# A nanobody against a HicA family toxin, swap by swap

The target is a HicA family toxin of a type II toxin-antitoxin system from Alphaproteobacteria, possibly one domain of the full protein: MPSRVQFLREIRALARARSLFVKVDTKKGKGSHFRVRVGQRVTTIPEKLSPLMTRIIRKQLGLD

The starting binder is a nanobody (VHH) of 124 residues: QVQLQESGGGLVQPGGSLRLSCAASGFPISLYHMSWVRQAPEKGLEWVSTIALFTGETYYKDSVKGRFTVSRDNAKNTLYLQMNSLKPEDAAQYYCARLLYFILGGTTDGIELRGQGTQVTVSS

Folding the sequences together gives this model.
């Protein structure tokens, strides 16, 4: 299973290749979810990821 | 095959409450950003609220924060909007929507599927 650290590195690389801004905001308070924005698109990345989840998140961020 | 069906609308007095439901079929709602949007007569479509895929993080239009609560029940594959302290400006046809993408601050351009809507009327 891909780690969140590895997935974020992939997201940053894919966004850099497309000249898109990336912002990662670690959620304060309850939960271990990170908010991620690539360009104008936003999603939330859970602590535990599956290959299916990473595919969906890449599509949501326009990085597929 | 894929459908969204809203219900729970009606007539309410200012300050009243309504709970809208949206039954989804043909897909699991947890795999998508899901939104409530609304349209008043002779106005464009307006974003109200979104609940994020997987995590269920919620987002609201500023004018409804503290009054409306979006939630979902993955086992029933149903989206909800609890509307409290309703105002005349909240009167509209409310739609449940499945999003292709979400933009912070909300958008109606990312909608790939919506239902027929349910009418909310607020009388003074």
């Amino acid at each position: 299973m891909p780690s969140r650290v590895q997935f974020l590195r992939e997201i940053r690389a894919l966004a850099r290749a497309r000249s898109l801004f990336v912002k990662v905001d670690t959620k304060k308070g309850k939960g271990s979810h990170f908010r991620v924005r690539v360009g104008q698109r936003v999603t939330t990345i859970p602590e535990k990821l599956s290959p299916l989840m990473t595919r969906i998140i890449r599509k949501q961020l326009g990085l597929d | 095959q894929v459908q969204l069906q809203e219900s729970g609308g009606g007539l309410v007095q200012p300050g009243g409450s309504l709970r809208l439901s949206c039954a989804a079929s043909g897909f699991p709602i947890s795999l998508y950003h899901m939104s409530w949007v609304r349209q008043a007569p002779e106005k464009g479509l307006e974003w109200v609220s979104t609940i994020a895929l997987f995590t269920g993080e919620t987002y609201y239009k500023d004018s409804v924060k503290g009054r409306f609560t979006v939630s979902r029940d993955n086992a029933k594959n149903t989206l909800y909007l609890q509307m409290n302290s309703l105002k005349p400006e909240d009167a509209a046809q409310y739609y449940c929507a499945r999003l292709l993408y979400f933009i912070l601050g909300g958008t109606t351009d990312g909608i790939e599927l919506r239902g027929q809507g349910t009418q909310v009327t607020v009388s003074s």

The site on the toxin spans a strand region, with Arg35 and the run from Arg41 to Thr44, and a helical surface that includes Met53, Ile56, Ile57, Lys59 and Gln60. Loop residues such as His33, Gln40 and Pro46 complete it. The nanobody meets this site with its three binding loops, CDR1, CDR2 and CDR3.

Residues are numbered sequentially along each chain, without an antibody numbering scheme. Each variant is made from the best design so far, called the working design, and compared with it. All structures and outcomes here are model predictions, and experiments might show something different.

## Y101F

Replacing Tyr101 in CDR3 with phenylalanine leaves predicted affinity about where it was. The swap removes only a hydroxyl, and either ring lies against target Arg41. Several contacts shift elsewhere, including a new hydrogen bond from binder Tyr59 to target Arg35, with no net benefit. The hydroxyl at 101 appears dispensable, and the starting sequence remains the working design.

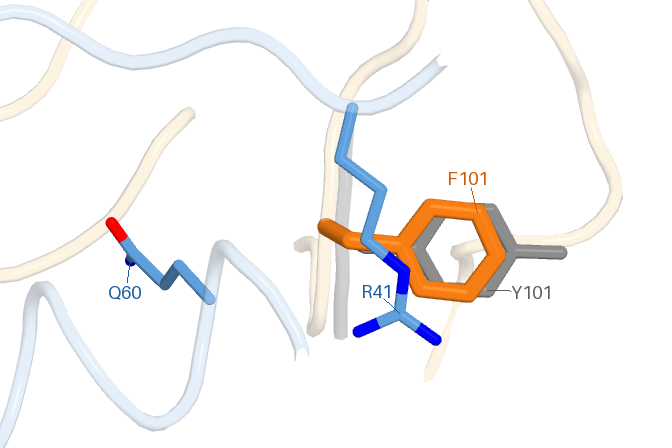
Y101F beside target Arg41 and Gln60, with the old side chain in gray, the new one in orange and the target's residues in blue. These views use one predicted model apiece and draw its polar contacts as dashes; some don't hold up in repeat predictions, and the text doesn't count them.

## T55S

With serine in place of Thr55 in CDR2, predicted affinity rises sharply. Threonine touches target His33, Thr44 and Pro46, while serine, a methyl group smaller, keeps only His33 and Thr44. Nearby, binder Leu53 gains a backbone hydrogen bond to target Thr44 and a contact with Thr43, which the binder's own His33 gives up. Binder Tyr59 also gains a hydrogen bond to target Arg35.

Both hydrogen bonds also appear with Y101F, so they are unlikely to explain the gain alone. Perhaps an unbranched side chain lets the loop sit against the strand with less strain. T55S is carried forward.

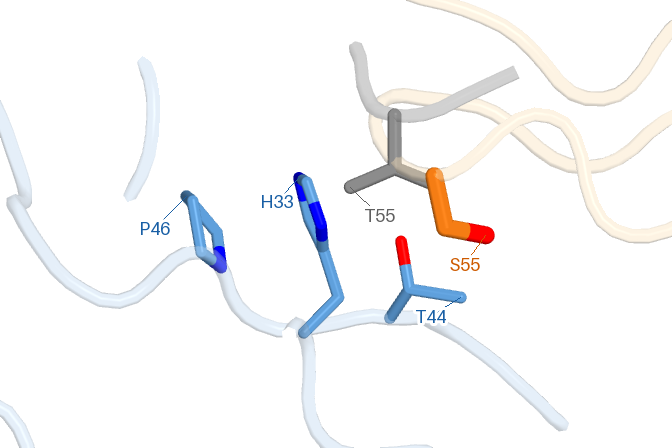
T55S with target His33, Thr44 and Pro46.

## F102I

Changing Phe102 in CDR3 to isoleucine is computed to be strongly unfavorable. Phe102 makes a main-chain hydrogen bond to the main chain of target Val42, the kind that pairs neighboring strands. The variant cannot be placed reliably on the toxin, so its contacts are unknown. Isoleucine has the same backbone groups, which suggests that the ring helps hold the loop in shape or that branching near the backbone disturbs it. Phe102 stays.

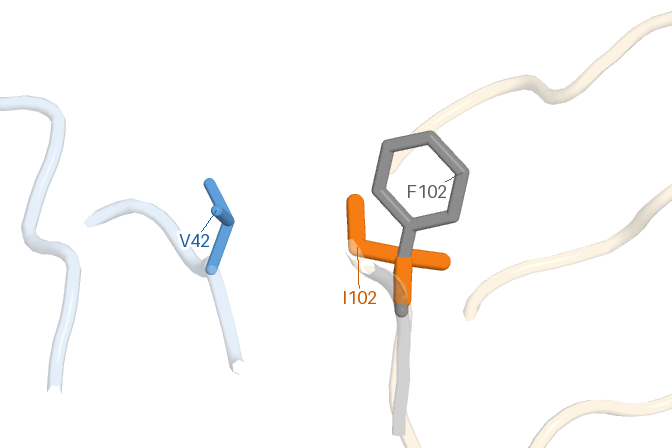
F102I next to target Val42.

## Y59F

Turning Tyr59 in CDR2 into phenylalanine makes little difference in silico. Tyrosine both rests against target Arg35 and hydrogen-bonds to it, and phenylalanine keeps only the ring contact. A hydrogen bond can be worth little when water is able to take its place, which may be the case here. The working design keeps Tyr59.

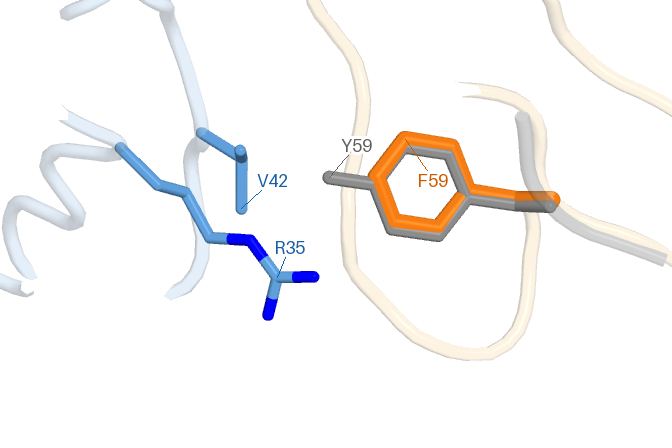
Y59F with target Arg35 and Val42.

## F54N

When Phe54 in CDR2 becomes asparagine, predicted binding is much weaker. The phenyl ring sits against target Pro46, Met53 and Ile57, a nonpolar patch formed by a loop and the helix. No trustworthy arrangement of the complex emerges for the variant. A small polar amide probably cannot cover this patch, and burying it without hydrogen-bond partners would be costly. Phe54 is retained.

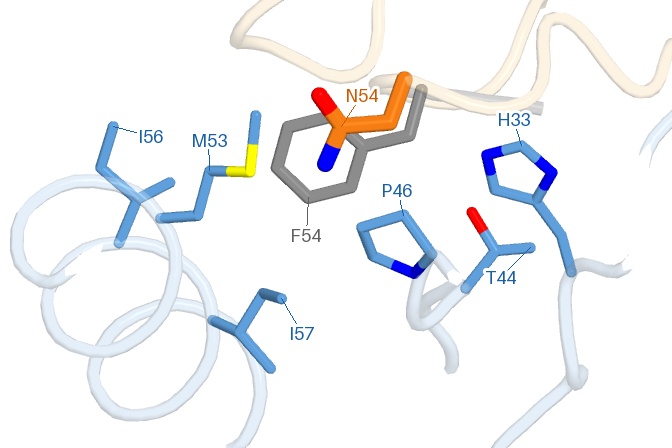
F54N among target His33, Thr44, Pro46, Met53, Ile56 and Ile57.

## A52L

The variant with leucine for Ala52 in CDR2 outperforms the working design in silico. Alanine only grazes target Thr44, whereas the longer leucine makes real contact with it. Around the swap, binder His33 takes back the contact with target Thr43 from Leu53, and binder Tyr59 no longer leans on target Arg35. Better filling of the space beside the strand is a plausible reason for the gain. A52L joins T55S in the working design.

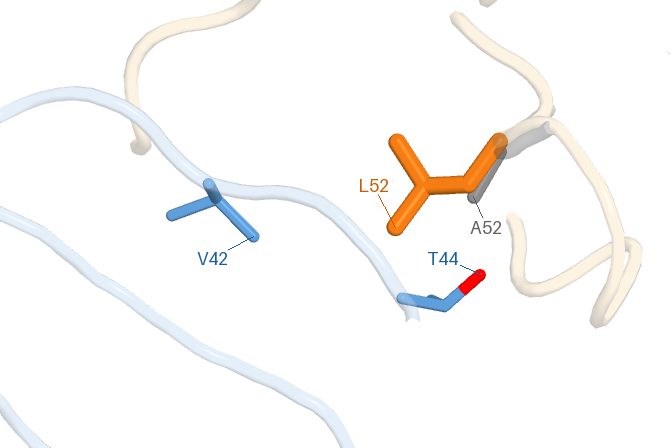
A52L beside target Val42 and Thr44.

## L104M

Methionine in place of Leu104 in CDR3 is computed to be roughly neutral. Both side chains touch target Val42. They are nonpolar and similar in size, and this contact seems to accept a branched or a flexible straight chain equally well. Leu104 stays.

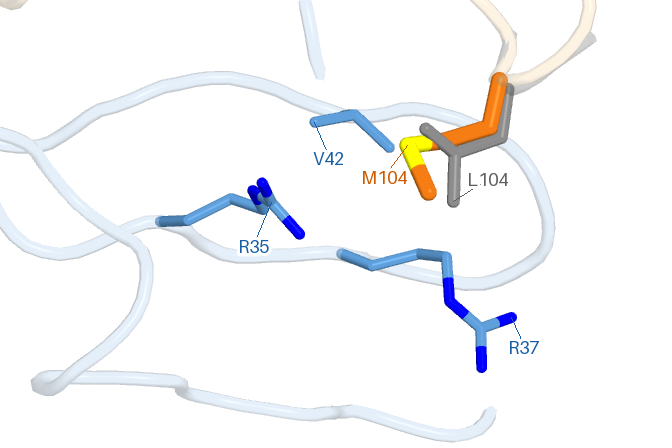
L104M with target Arg35, Arg37 and Val42.

## L53A

Trimming Leu53 in CDR2 to alanine makes predicted binding much stronger. In the working design, this residue's contact is a backbone hydrogen bond to target Thr44, which alanine preserves. The visible change is at target Gln60, which loses its hydrogen bond with binder His33 and gains a backbone hydrogen bond with binder Leu31.

One reading is that the leucine side chain takes up room without contributing, and that removing it lets CDR1 and CDR2 settle more comfortably. The working design now carries T55S+A52L+L53A.

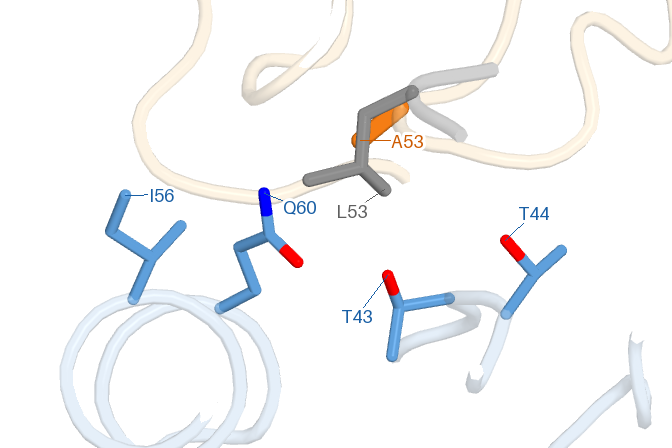
L53A with target Thr43, Thr44, Ile56 and Gln60.

## S30G

Predicted affinity holds steady when Ser30 in CDR1 becomes glycine. Neither residue makes a lasting contact with the toxin, and any flexibility that glycine adds has no evident effect. The working design keeps Ser30.

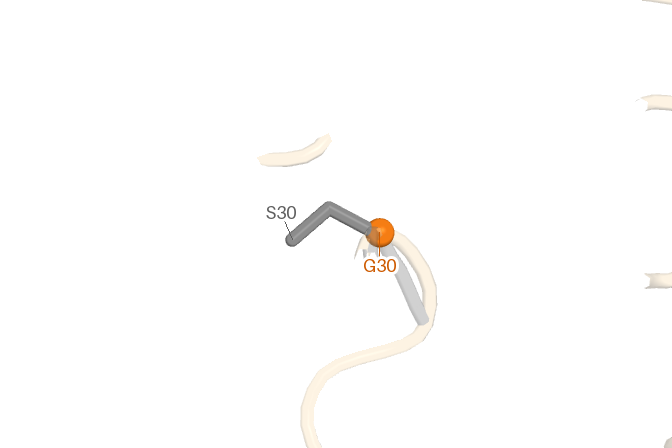
S30G, with no target residue near enough to be drawn.

## E57D

Shortening Glu57 in CDR2 to aspartate gives a variant that performs on a par with the working design in silico. Both carboxylates form a salt bridge with target Arg35, and aspartate adds a hydrogen bond to the backbone of target Lys30. The charge pairing seems to tolerate either length, and the extra bond brings no clear advantage. Glu57 remains.

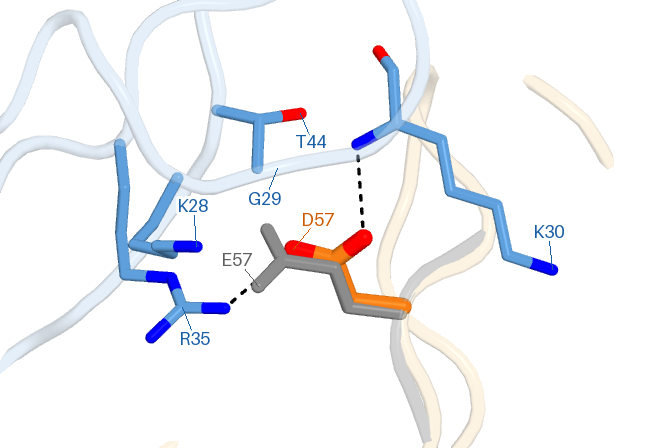
E57D with target Lys28, Gly29, Lys30, Arg35 and Thr44.

## L100Q

Swapping Leu100 in CDR3 for glutamine hardly moves predicted binding. Leucine lies against target Lys59, while glutamine only brushes Lys59 and Gln60. Since loosening this contact has no clear cost, it probably contributes little. Leu100 is kept.

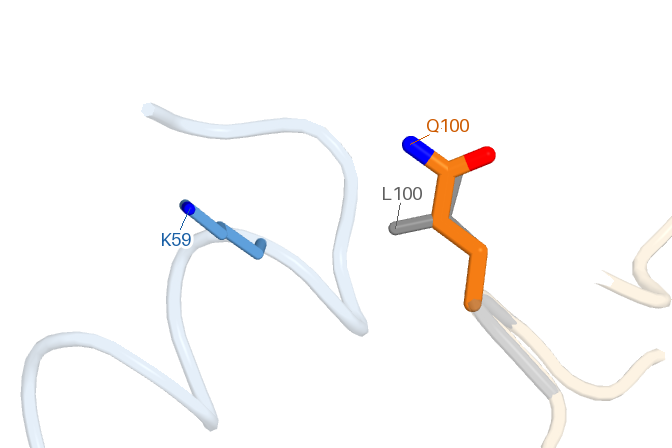
L100Q next to target Lys59.

## H33L

Leucine at the binder's His33, in CDR1, leaves predicted affinity essentially unchanged. Histidine hydrogen-bonds to the backbone of target Val42 and touches Thr43 and Gln60. Leucine retains only the Gln60 contact, so the contacts alone do not explain the even result. A lower cost of shedding water from a nonpolar side chain might offset the losses. The working design keeps His33.

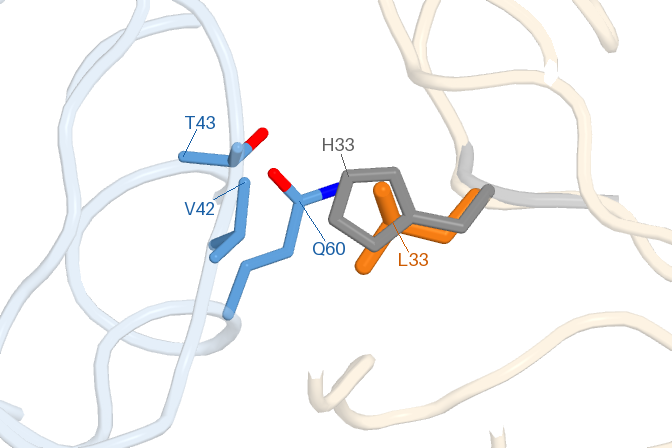
The binder swap H33L with target Val42, Thr43 and Gln60.

## L52T

Predicted affinity falls when the binder's Leu52 becomes threonine. In the current working design, leucine makes only glancing contact with target Val42 and Thr44, and threonine keeps just a light touch on Thr44. The difference in contacts is small, but both alanine and threonine have now fared worse than leucine at this CDR2 position. That suggests a larger nonpolar side chain fills useful space or supports the loop. Leu52 stays.

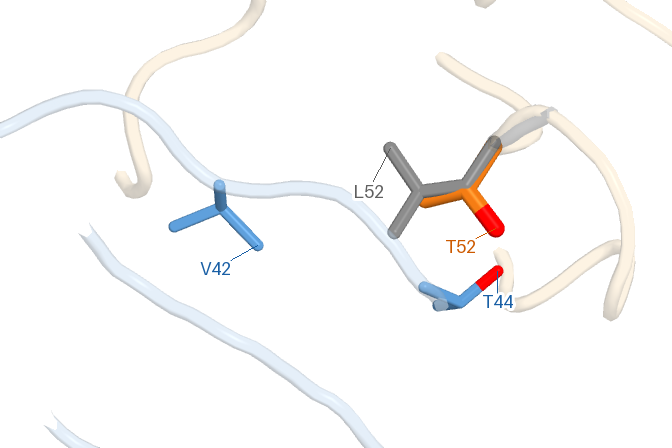
L52T beside target Val42 and Thr44.

## I103L

Exchanging Ile103 in CDR3 for its isomer leucine is computed to be neither favorable nor unfavorable. Isoleucine contacts target Gln40, and leucine, which branches one carbon farther out, reaches Arg41 as well. Touching more of these flexible polar side chains apparently adds little. Ile103 is retained.

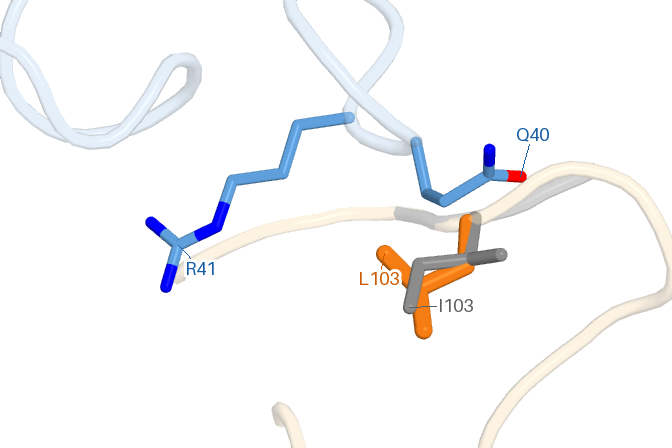
I103L with target Gln40 and Arg41.

## I103Y

With tyrosine at Ile103, predicted binding is again about the same. The ring meets target Gln40 and Arg41, just as leucine does. Three side chains of differing shape and size perform alike, which points to a roomy position without a close-fitting pocket. The working design is unchanged.

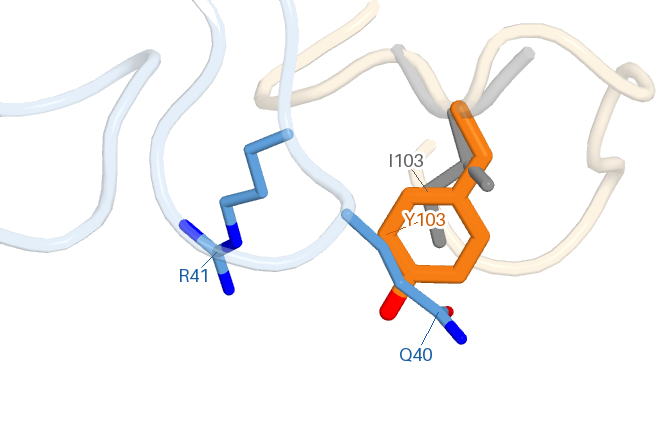
I103Y with target Gln40 and Arg41.

## F54L

The variant with leucine for Phe54 in CDR2 underperforms by a wide margin in silico. Leucine still reaches target Pro46 and Ile57 but loses Met53. Next door, binder Ser55 trades its backbone hydrogen bond to target Thr44 for a side-chain one.

Taken with F54N, this suggests that being nonpolar is not enough at position 54. The size and flat shape of the ring seem to be needed to span the whole patch. Phe54 stays.

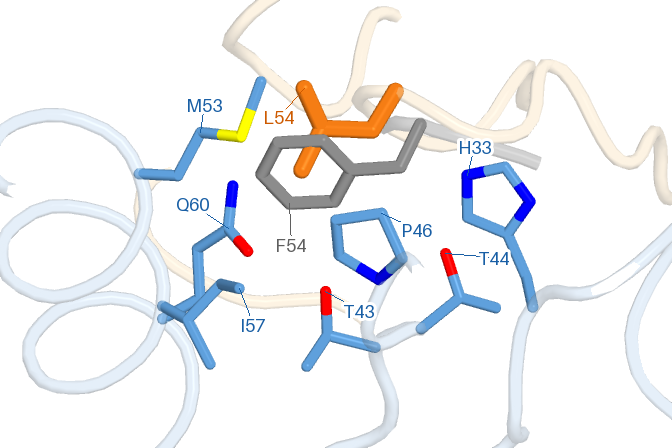
F54L among target His33, Thr43, Thr44, Pro46, Met53, Ile57 and Gln60.

## L100E

Putting glutamate at Leu100 in CDR3 produces no clear change in predicted affinity. Like leucine, glutamate rests against target Lys59. A salt bridge to that lysine does appear, but it comes from binder Glu112. Charge pairs at a protein surface often do little more than repay the water they displace, which could account for the result. Leu100 remains.

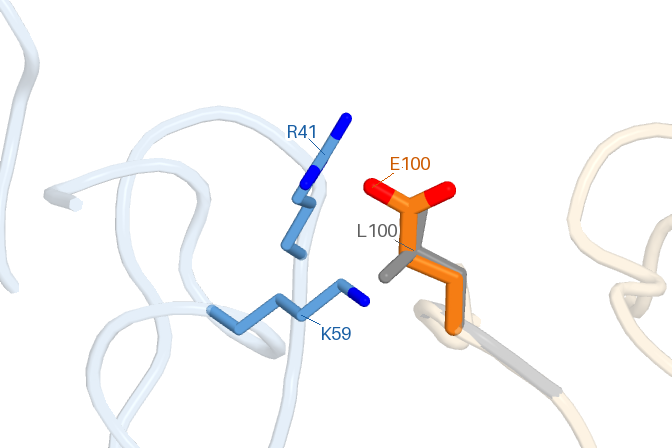
L100E with target Arg41 and Lys59.

## The final design

The best design overall carries A52L+L53A+T55S, and its predicted binding is much stronger than that of the start: QVQLQESGGGLVQPGGSLRLSCAASGFPISLYHMSWVRQAPEKGLEWVSTILAFSGETYYKDSVKGRFTVSRDNAKNTLYLQMNSLKPEDAAQYYCARLLYFILGGTTDGIELRGQGTQVTVSS

All three swaps lie in CDR2, and the interface is modelled with confidence. In CDR1, binder Leu31 and Tyr32 cover target Ile56, with Leu31 also reaching target Leu52, Met53 and Gln60. CDR2 bridges the strand region and the helix, while CDR3 runs along target Gln40 to Val42.

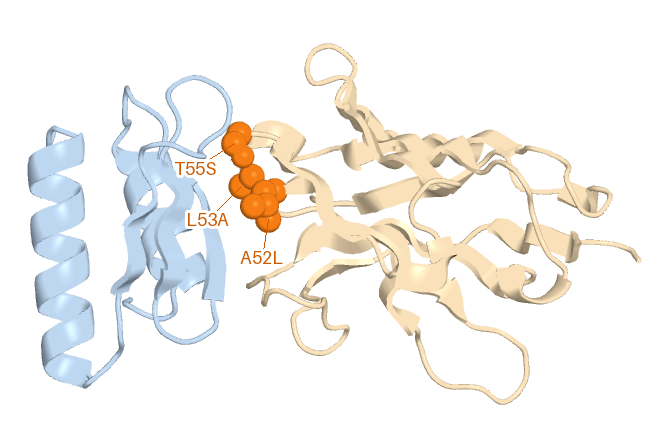
The whole final complex, with the target in pale blue, the binder in pale orange and the side chains that differ from the start as orange spheres.

## What this target wants from a binder

The predictions favor keeping two phenylalanines. Binder Phe54 spans target Pro46, Met53 and Ile57, and binder Phe102 pairs its backbone with target Val42. Asparagine or leucine at 54 and isoleucine at 102 are the swaps most clearly to avoid.

Around Phe54, the predictions favor a particular pattern of sizes: leucine at 52, alanine at 53 and serine at 55. In this arrangement, residues 53 and 55 both make backbone hydrogen bonds to target Thr44. The smaller alanine or threonine at 52 is computed to be unfavorable, as is the extra bulk of leucine at 53 or threonine at 55.

Other binder positions are more forgiving, within the few swaps tried. Either acidic residue at 57 pairs with target Arg35, tyrosine or phenylalanine serves at 59 and 101, and leucine or methionine serves at 104. The swaps at 30, 33, 100 and 103 make little difference. An added hydrogen bond or salt bridge does not reliably raise predicted affinity here, and the computed gains come from adjusting side-chain size where CDR2 meets target Thr44.